# Side-chain swaps in a nanobody against a DUF4019 protein

The target is a bacterial DUF4019 domain-containing protein, possibly a single domain of it.

Target sequence: MKKYYIYWLLIIACGLSACGKPSSSHAEQEKAATDAALAWLALIDKGSYKESWEQSAVPFKNSLTPEKWAEMVKPVRAPLGKVESREVRNRDYMTELPGAPKGEYVIIQFKTQFENKKDAIETVTPMLEDGKWKVSGYFIK

Starting nanobody, numbered sequentially along the chain: QVQLVESGGGLVQAGGSLRLSCAASGFTYDIPFMYWYRQAPGKEREWVAAIGEFVFGTEYADSVKGRFTISRDNAKNTVYLQMNSLKPEDTAVYYCYVIQGGKYWGQGTQVTVSA

In silico complex, binder last:
């Protein structure tokens, strides 16, 4: 009885391996992307805006210069003060994003409390680039 | 409670124009990316246009570049698709698609382009 049960399970598993990546495989990518987003956000949090540009994905770097990036992000982030808390609210694994090459992306939205803004939403979008997750977009509201 | 409502579809002659709208409601946070897809009878749903926040702008499928323009009104949480120089090949159901803590589709709006 147990031998036939194990035999059938192995057959089913082989048949499913030909499909694209199942949704259960995204948990690893989502975790890695979140770690990359948090490391990148640490640069933004301490005002290291040009370094955050240097650590970004190629499509981000091709869209604007490090000087333009710092000029855009500093007026938005500096007045908010220090980060008091940051929580992941959702993550969405994607293979298609506007203005970006085909690939693997994770859209991450954080609920973030700053000293001077208690209900901010940060959107960070890491992409897989040469085996490493790198931020390709940032938005805060 | 989340809703995507498309409108603006209809029947139009080749060379004509239509403007589609998709009103998004019930989303807790700003919607970072909004999309238009379409599905012709007997075909798979295909991407048409996308609009993103910040570093990303707009992107189009090759078949619609130069004819279609995607735009958004963040105050109304609404995305638009301006469709010009319409061809019979553009006949499809057009779907709004949004990603925020899940993947959300509208019910679709029919666009029919007669020769």
């Amino acid at each position: 009885m147990k031998k036939y049960y194990i035999y059938w399970l192995l057959i089913i598993a082989c048949g499913l391996s030909a499909c694209g990546k199942p949704s259960s495989s995204h948990a690893e990518q989502e975790k890695a992307a979140t770690d990359a987003a948090l490391a990148w956000l640490a640069l933004i949090d301490k005002g290291s805006y040009k370094e955050s540009w240097e650590q970004s994905a190629v499509p981000f770097k091709n869209s604007l210069t490090p000087e333009k990036w710092a000029e855009m992000v500093k007026p938005v982030r500096a007045p908010l003060g220090k980060v008091e808390s940051r929580e992941v609210r959702n993550r969405d694994y994607m293979t298609e994003l506007p203005g970006a090459p085909k690939g693997e992306y994770v859209i991450i939205q954080f609920k973030t409390q700053f000293e001077n803004k208690k209900d901010a939403i940060e959107t960070v979008t890491p992409m897989l680039e040469d085996g490493k997750w790198k931020v390709s977009g940032y938005f805060i509201k | 409670q989340v809703q995507l409502v498309e409108s603006g579809g209809g029947l139009v002659q080749a060379g004509g124009s239509l403007r589609l709208s998709c009103a998004a409601s019930g989303f807790t946070y700003d919607i970072p990316f909004m999309y238009w897809y379409r599905q012709a009878p007997g075909k798979e749903r295909e991407w048409v246009a996308a609009i993103g926040e910040f570093v990303f702008g707009t992107e189009y499928a090759d078949s619609v570049k130069g004819r279609f323009t995607i735009s958004r009104d963040n105050a109304k949480n609404t995305v638009y698709l301006q469709m010009n120089s319409l061809k019979p090949e553009d006949t499809a159901v057009y779907y709004c698609y949004v990603i925020q803590g899940g993947k959300y589709w509208g019910q679709g709006t029919q666009v029919t382009v007669s020769a």

All structures and outcomes here come from computation, and no affinity has been measured.

## Q100E

The binder's Gln100, in CDR3, only grazes target Asn90, Asp92 and Gln109. Introduced into the binder, Q100E gives a predicted affinity that is essentially conserved.

Glu100 forms a salt bridge with target Arg89 and a hydrogen bond to Gln109. The pose shifts, however, and binder Tyr29 and Asp30 lose their hydrogen bonds to those same residues, so gains and losses may cancel. The starting design remains the running best.

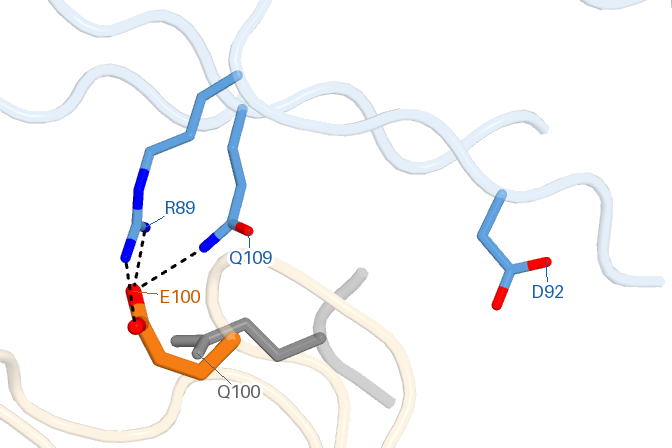
Q100E beside target Arg89, Asp92 and Gln109, with the old side chain gray, the new one orange and target residues blue. Each close-up shows one of several predicted models, with close polar atoms joined by dashes; the text counts only contacts that most of the models share.

## Y35R + F56H + G101H

Binder Tyr35 (CDR1) rests on target Pro98 and hydrogen-bonds to the Glu96 backbone. Phe56 (CDR2) contacts target Pro98, Ala100 and Ser136, and the backbone of Gly101 (CDR3) bonds to target Asp92. Once this variant is adopted, the binder is predicted to hold the target more loosely.

No reliable pose emerges. More polar side chains may suit the surface around Pro98 poorly, but no single swap can be blamed. All three are dropped.

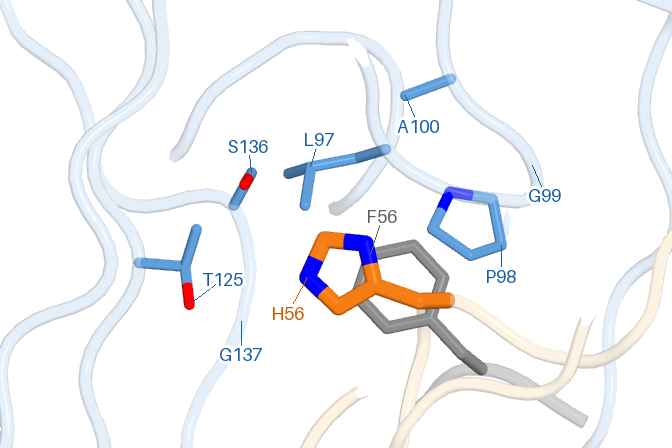
F56H with target Leu97, Pro98, Ala100 and Ser136.

## I51F + Q100K

Binder Ile51 (CDR2) just brushes target Pro98, and Gln100 has only its light contacts. When I51F + Q100K is introduced, the modelled complex is about as tight as before.

Phe51 makes no lasting target contact and Lys100 merely skims Asn90 and Asp92, which probably explains the indifference. Binder Phe54 picks up target Phe139, but neither swap is kept.

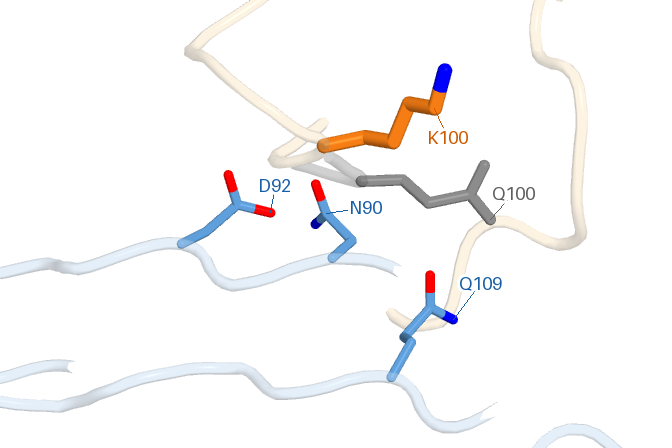
Q100K near target Asn90, Asp92 and Gln109.

## Y35W

Binder Tyr35 lies against target Pro98 and bonds to the Glu96 backbone. Y35W gives a computed affinity that is improved.

Trp35 covers both Leu97 and Pro98 and hydrogen-bonds to the Pro98 backbone instead, while binder Phe56 leaves target Ala100. The broader ring plausibly buries more of this nonpolar loop. This variant becomes the running best.

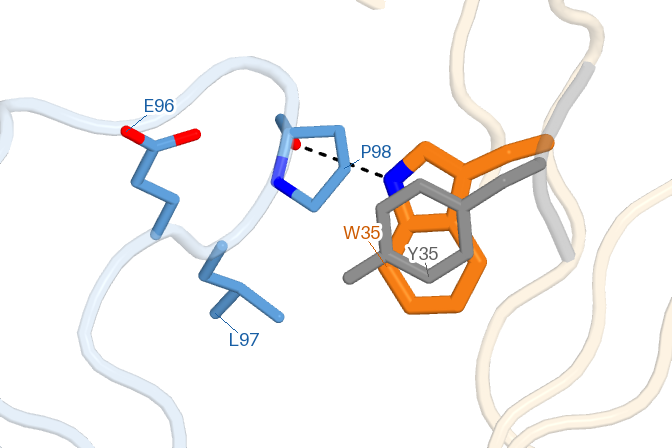
Y35W against target Glu96, Leu97 and Pro98.

## F33L + E53F + K103S

In the running best, Phe33 (CDR1) contacts target Ile107, Glu53 (CDR2) contacts target Phe139, and Lys103 (CDR3) contacts target Met94. With this variant adopted, the binder is expected to bind much as before.

The pose shifts. Leu33 keeps Ile107, Phe53 meets target Leu97, Gly99 and Ala100, and Ser103 has no stable partner. Binder Phe54 and Phe56 lose target Met72 and Ser136, respectively. Packing seems to be traded rather than added, and the swaps are set aside.

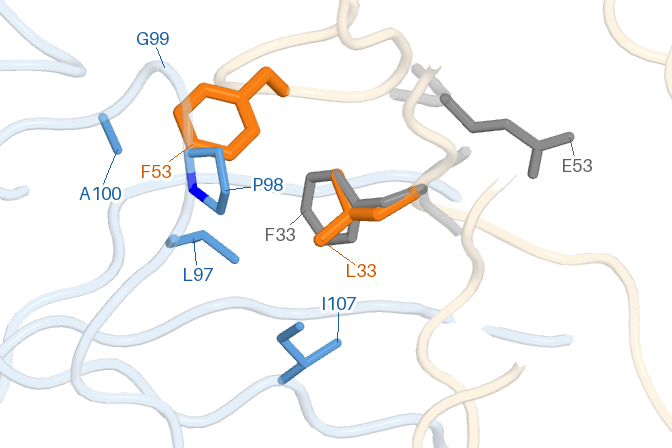
E53F and F33L with target Leu97, Gly99, Ala100 and Ile107, the old binder laid onto the new pose.

## D30W + F33L

Binder Asp30 (CDR1) forms a salt bridge with target Lys141 and a backbone hydrogen bond to Gln109, while Phe33 sits against target Ile107. When D30W + F33L is introduced, the predicted complex is hardly different.

Trp30 keeps the backbone bond and lies along Phe139 and Lys141, whereas Leu33 scarcely reaches Leu97 and Ile107. The salt bridge may be dispensable, or the new packing may make up for it. The running best is unchanged.

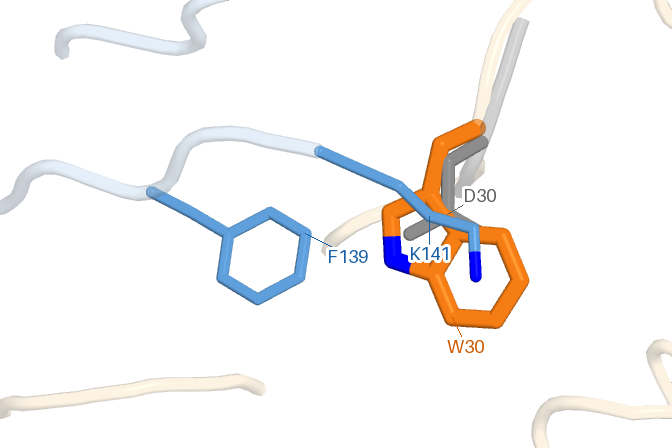
D30W next to target Phe139 and Lys141.

## I99L

Binder Ile99 (CDR3) nestles against target Asp92, Met94 and Ile107. Introduced into the binder, I99L gives a predicted affinity that is compromised.

The complex has no dependable pose, so new contacts cannot be read. Leucine matches isoleucine in size but branches farther from the backbone, suggesting that shape matters here as well as hydrophobicity. Ile99 stays.

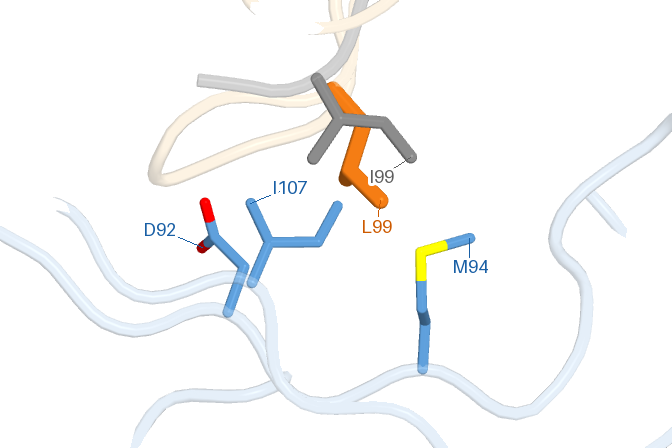
I99L with target Asp92, Met94 and Ile107.

## Q100R

In the running best, Gln100 hydrogen-bonds to target Gln109. Once the Q100R variant is adopted, the modelled binder grips the target more loosely.

Its placement becomes uncertain. A bulky guanidinium group may fit poorly near target Arg89 and cost the Gln109 bond. Charge alone is a doubtful explanation, since lysine was tolerated in an earlier variant. The swap is dropped.

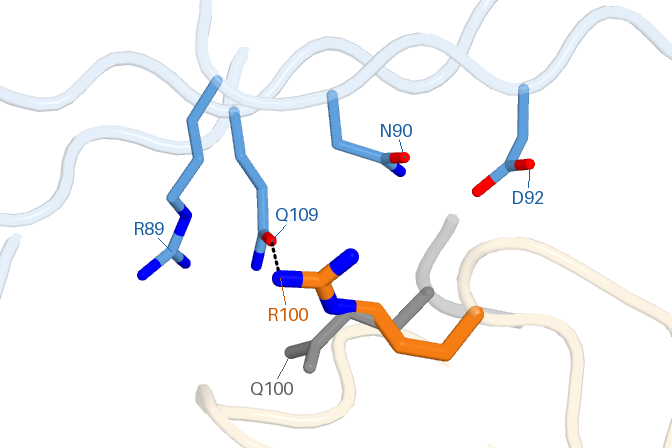
Q100R near target Arg89, Asn90, Asp92 and Gln109.

## Y97D + I99L + G101I

In CDR3, Tyr97 lightly touches target Met94, Ile99 meets target Asp92, Met94 and Ile107, and the Gly101 backbone bonds to Asp92. When these swaps are introduced, the complex is predicted to be far weaker.

No trustworthy pose results. I99L was unfavorable alone, and the added charge at 97 or bulk at 101 may disturb the loop further, though their shares cannot be separated. None is carried forward.

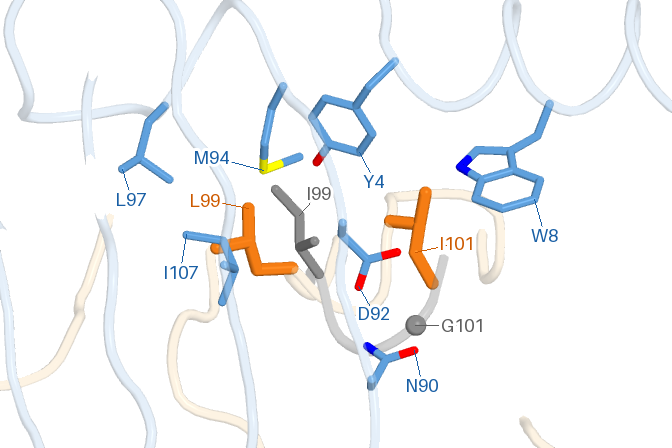
I99L and G101I with target Asn90, Asp92, Met94 and Ile107.

## D30N + P32I + F54M

Binder Asp30 pairs with target Lys141 and bonds to Gln109, Pro32 (CDR1) rests on target Thr123, and Phe54 (CDR2) lies against target Trp69 and Met72. Together, the swaps give a computed affinity that is reduced.

The binder cannot be placed with confidence. Losing proline's rigidity or phenylalanine's flat ring could matter, but there are no reliable contacts to decide the question. The Y35W design remains the running best.

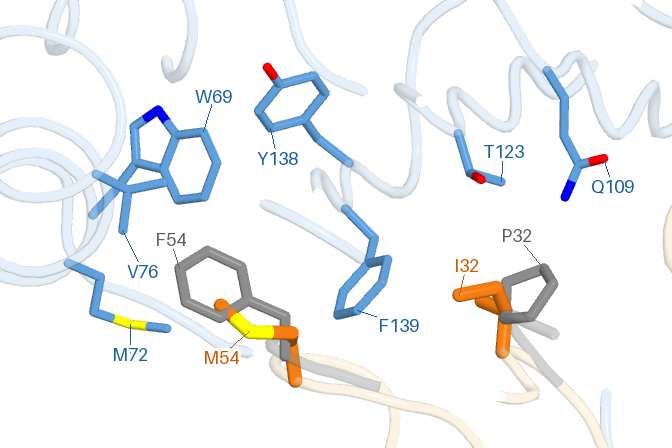
F54M and P32I among target Trp69, Met72, Gln109, Thr123 and Phe139.

## D30S + F33Y + W35F

All three positions lie in CDR1. Asp30 engages target Lys141 and Gln109, Phe33 contacts target Ile107, and Trp35 covers target Leu97 and Pro98 while bonding to the Pro98 backbone. Once this variant is adopted, the binder is predicted to bind far more tightly.

Ser30 gives up the salt bridge but keeps the backbone bond to Gln109. Tyr33 contacts Leu97, Ile107 and Thr125 and hydrogen-bonds to Thr125, while Phe35 retains only Pro98. The smaller ring at 35 may leave room for Tyr33 to settle, though this variant cannot apportion credit. All three swaps enter the running best.

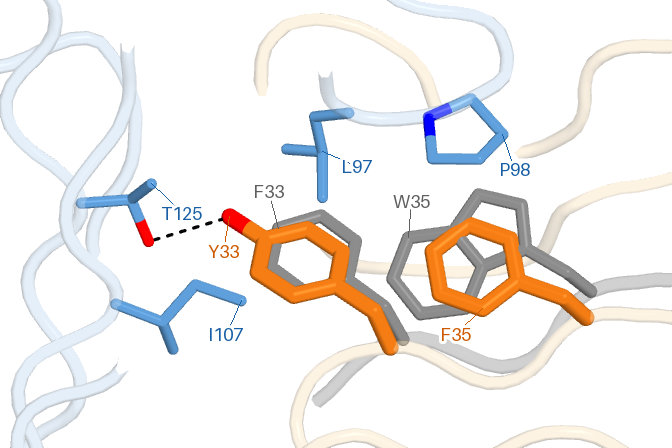
F33Y and W35F against target Leu97, Pro98, Ile107 and Thr125.

## Y33F

Binder Tyr33 sits among target Leu97, Ile107 and Thr125, with a hydrogen bond to the threonine. When Y33F is introduced, the modelled complex is much weaker.

Phe33 still contacts Leu97 and Ile107 but loses Thr125 entirely, and binder Val55 gains a contact with target Ser63. Only a hydroxyl has been removed, so its bond to Thr125 is probably a major anchor in this design. Tyr33 stays.

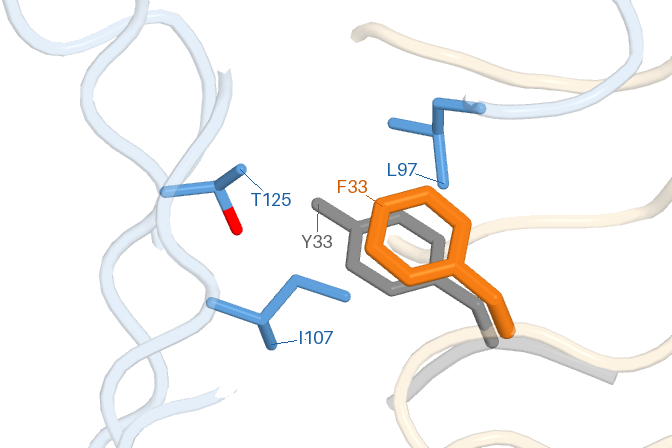
Y33F with target Leu97, Ile107 and Thr125.

## V55L

Binder Val55 (CDR2) makes glancing contact with target Phe60, Ser63 and Ser136. Introduced into the binder, V55L leaves the expected affinity about the same.

Leu55 fits more closely against Phe60, Ser136 and Gly137. The site appears to accept a larger aliphatic group without rewarding it, and valine is retained.

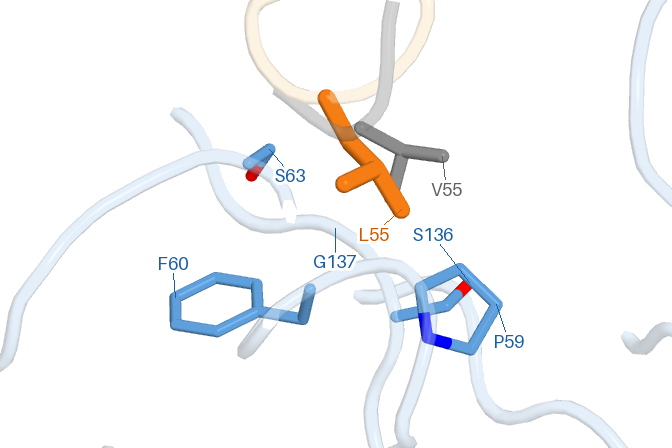
V55L beside target Phe60, Ser63, Ser136 and Gly137.

## E59K + I99V

Binder Glu59 (CDR2) touches target Gly99, and binder Ile99 contacts target Asp92, Met94 and Ile107. Once the E59K + I99V variant is adopted, the binder is predicted to hold the target much more tightly.

Lys59 and Val99 keep the same partners. Elsewhere, binder Val55 gains target Leu64 and Trp69, and Phe56 gains target Leu97. Valine keeps isoleucine's branch near the backbone with less bulk, which may let the binder seat better. Lysine may suit a loop that carries target Glu96, although no salt bridge appears. Neither swap is isolated, and both join the running best.

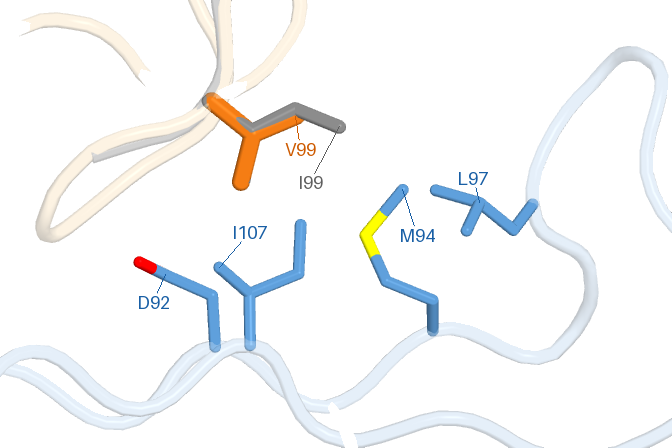
I99V against target Asp92, Met94, Leu97 and Ile107.

## V55L + Q100R

Binder Val55 now contacts target Phe60, Leu64 and Trp69 and makes a backbone hydrogen bond to Ser63. Gln100 bonds to target Gln109. When V55L + Q100R is introduced, the computed complex is weaker.

Leu55 keeps the nonpolar contacts but not the Ser63 bond. Arg100 loses the Gln109 bond and only brushes the target, while binder Lys103 gains a bond to the backbone of target Tyr93. The earlier single swaps make arginine the likelier cause, though they were made in other backgrounds. Both are dropped.

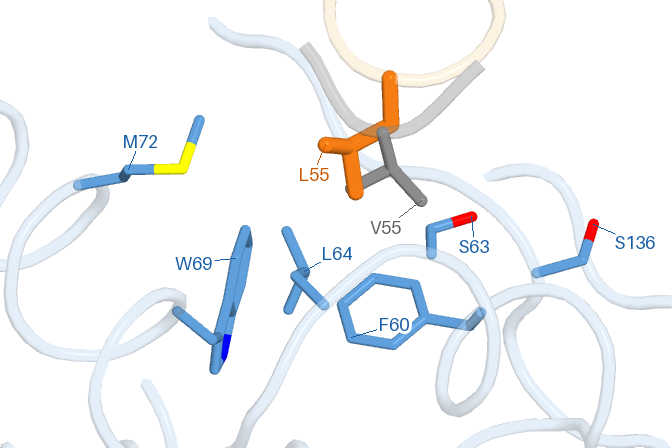
V55L among target Phe60, Ser63, Leu64 and Trp69.

## V55I

Binder Val55 sits against target Phe60, Leu64 and Trp69, its backbone bonded to Ser63. V55I gives a predicted affinity that is largely conserved.

Ile55 holds the same nonpolar partners without the Ser63 bond. This suggests a patch that tolerates various aliphatic shapes, with that bond contributing little. The running best keeps valine.

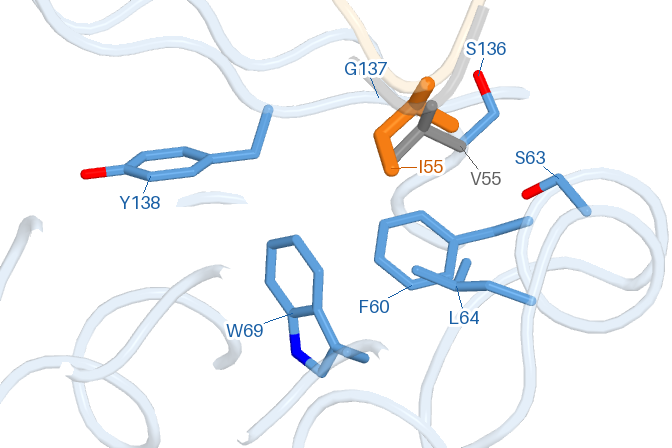
V55I with target Phe60, Ser63, Leu64 and Trp69.

## F56L

Binder Phe56 leans on target Leu97. Once the F56L variant is adopted, the modelled binder binds far more loosely.

Leu56 touches target Gly99 instead, and binder Val55 loses target Leu64. The aromatic ring probably both covers Leu97 and braces CDR2 so that its neighbor reaches the helical patch. Phe56 stays.

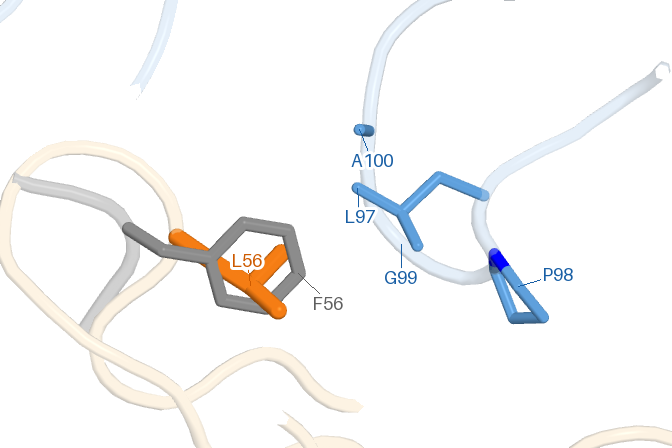
F56L near target Leu97, Pro98, Gly99 and Ala100.

## The overall best design

The best design is the E59K + I99V variant, which differs from the start by D30S + F33Y + Y35F + E59K + I99V. It is predicted to bind far better than the starting nanobody, with a confidently modelled interface.

Final sequence: QVQLVESGGGLVQAGGSLRLSCAASGFTYSIPYMFWYRQAPGKEREWVAAIGEFVFGTKYADSVKGRFTISRDNAKNTVYLQMNSLKPEDTAVYYCYVVQGGKYWGQGTQVTVSA

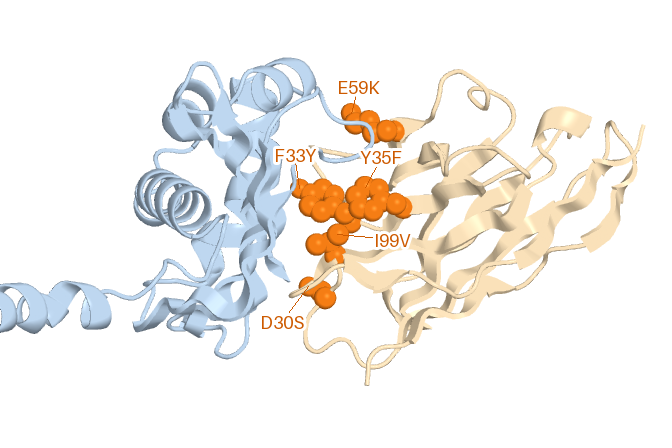
The final complex, with the target pale blue, the binder pale orange and side chains that differ from the start as orange spheres.

## What this target wants from a binder

The predictions favor aromatic cover for the target's Leu97–Pro98 loop and the strands beside it. The clearest preferences are binder Tyr33, whose hydroxyl reaches target Thr125, and Phe56, which covers Leu97. Position 35 also suits an aromatic ring: tryptophan improves on tyrosine, and phenylalanine serves in the best design. Framework residues Tyr37 and Trp47 add contacts with Pro98.

In CDR3, the models favor a β-branched side chain at 99, valine or isoleucine, against target Asp92, Met94 and Ile107. The best design also keeps Gln100 bonded to target Gln109 and the backbones of Gly101 and Gly102 bonded to Asp92.

In CDR2, valine or isoleucine at 55 suits target Phe60, Leu64 and Trp69, while Phe54 meets target Met72 and Phe139. Lys59 accompanies a large predicted gain but is never tested alone. In CDR1, position 30 keeps its backbone bond to Gln109 with varied side chains and does not appear to need a salt bridge to target Lys141.

The predictions argue against removing the hydroxyl at 33, leucine at 56 or 99, and arginine at 100. Swaps at Pro32, Phe54, Tyr97 and Gly101, and arginine at 35, fare poorly only in combinations, so the case against each is less certain.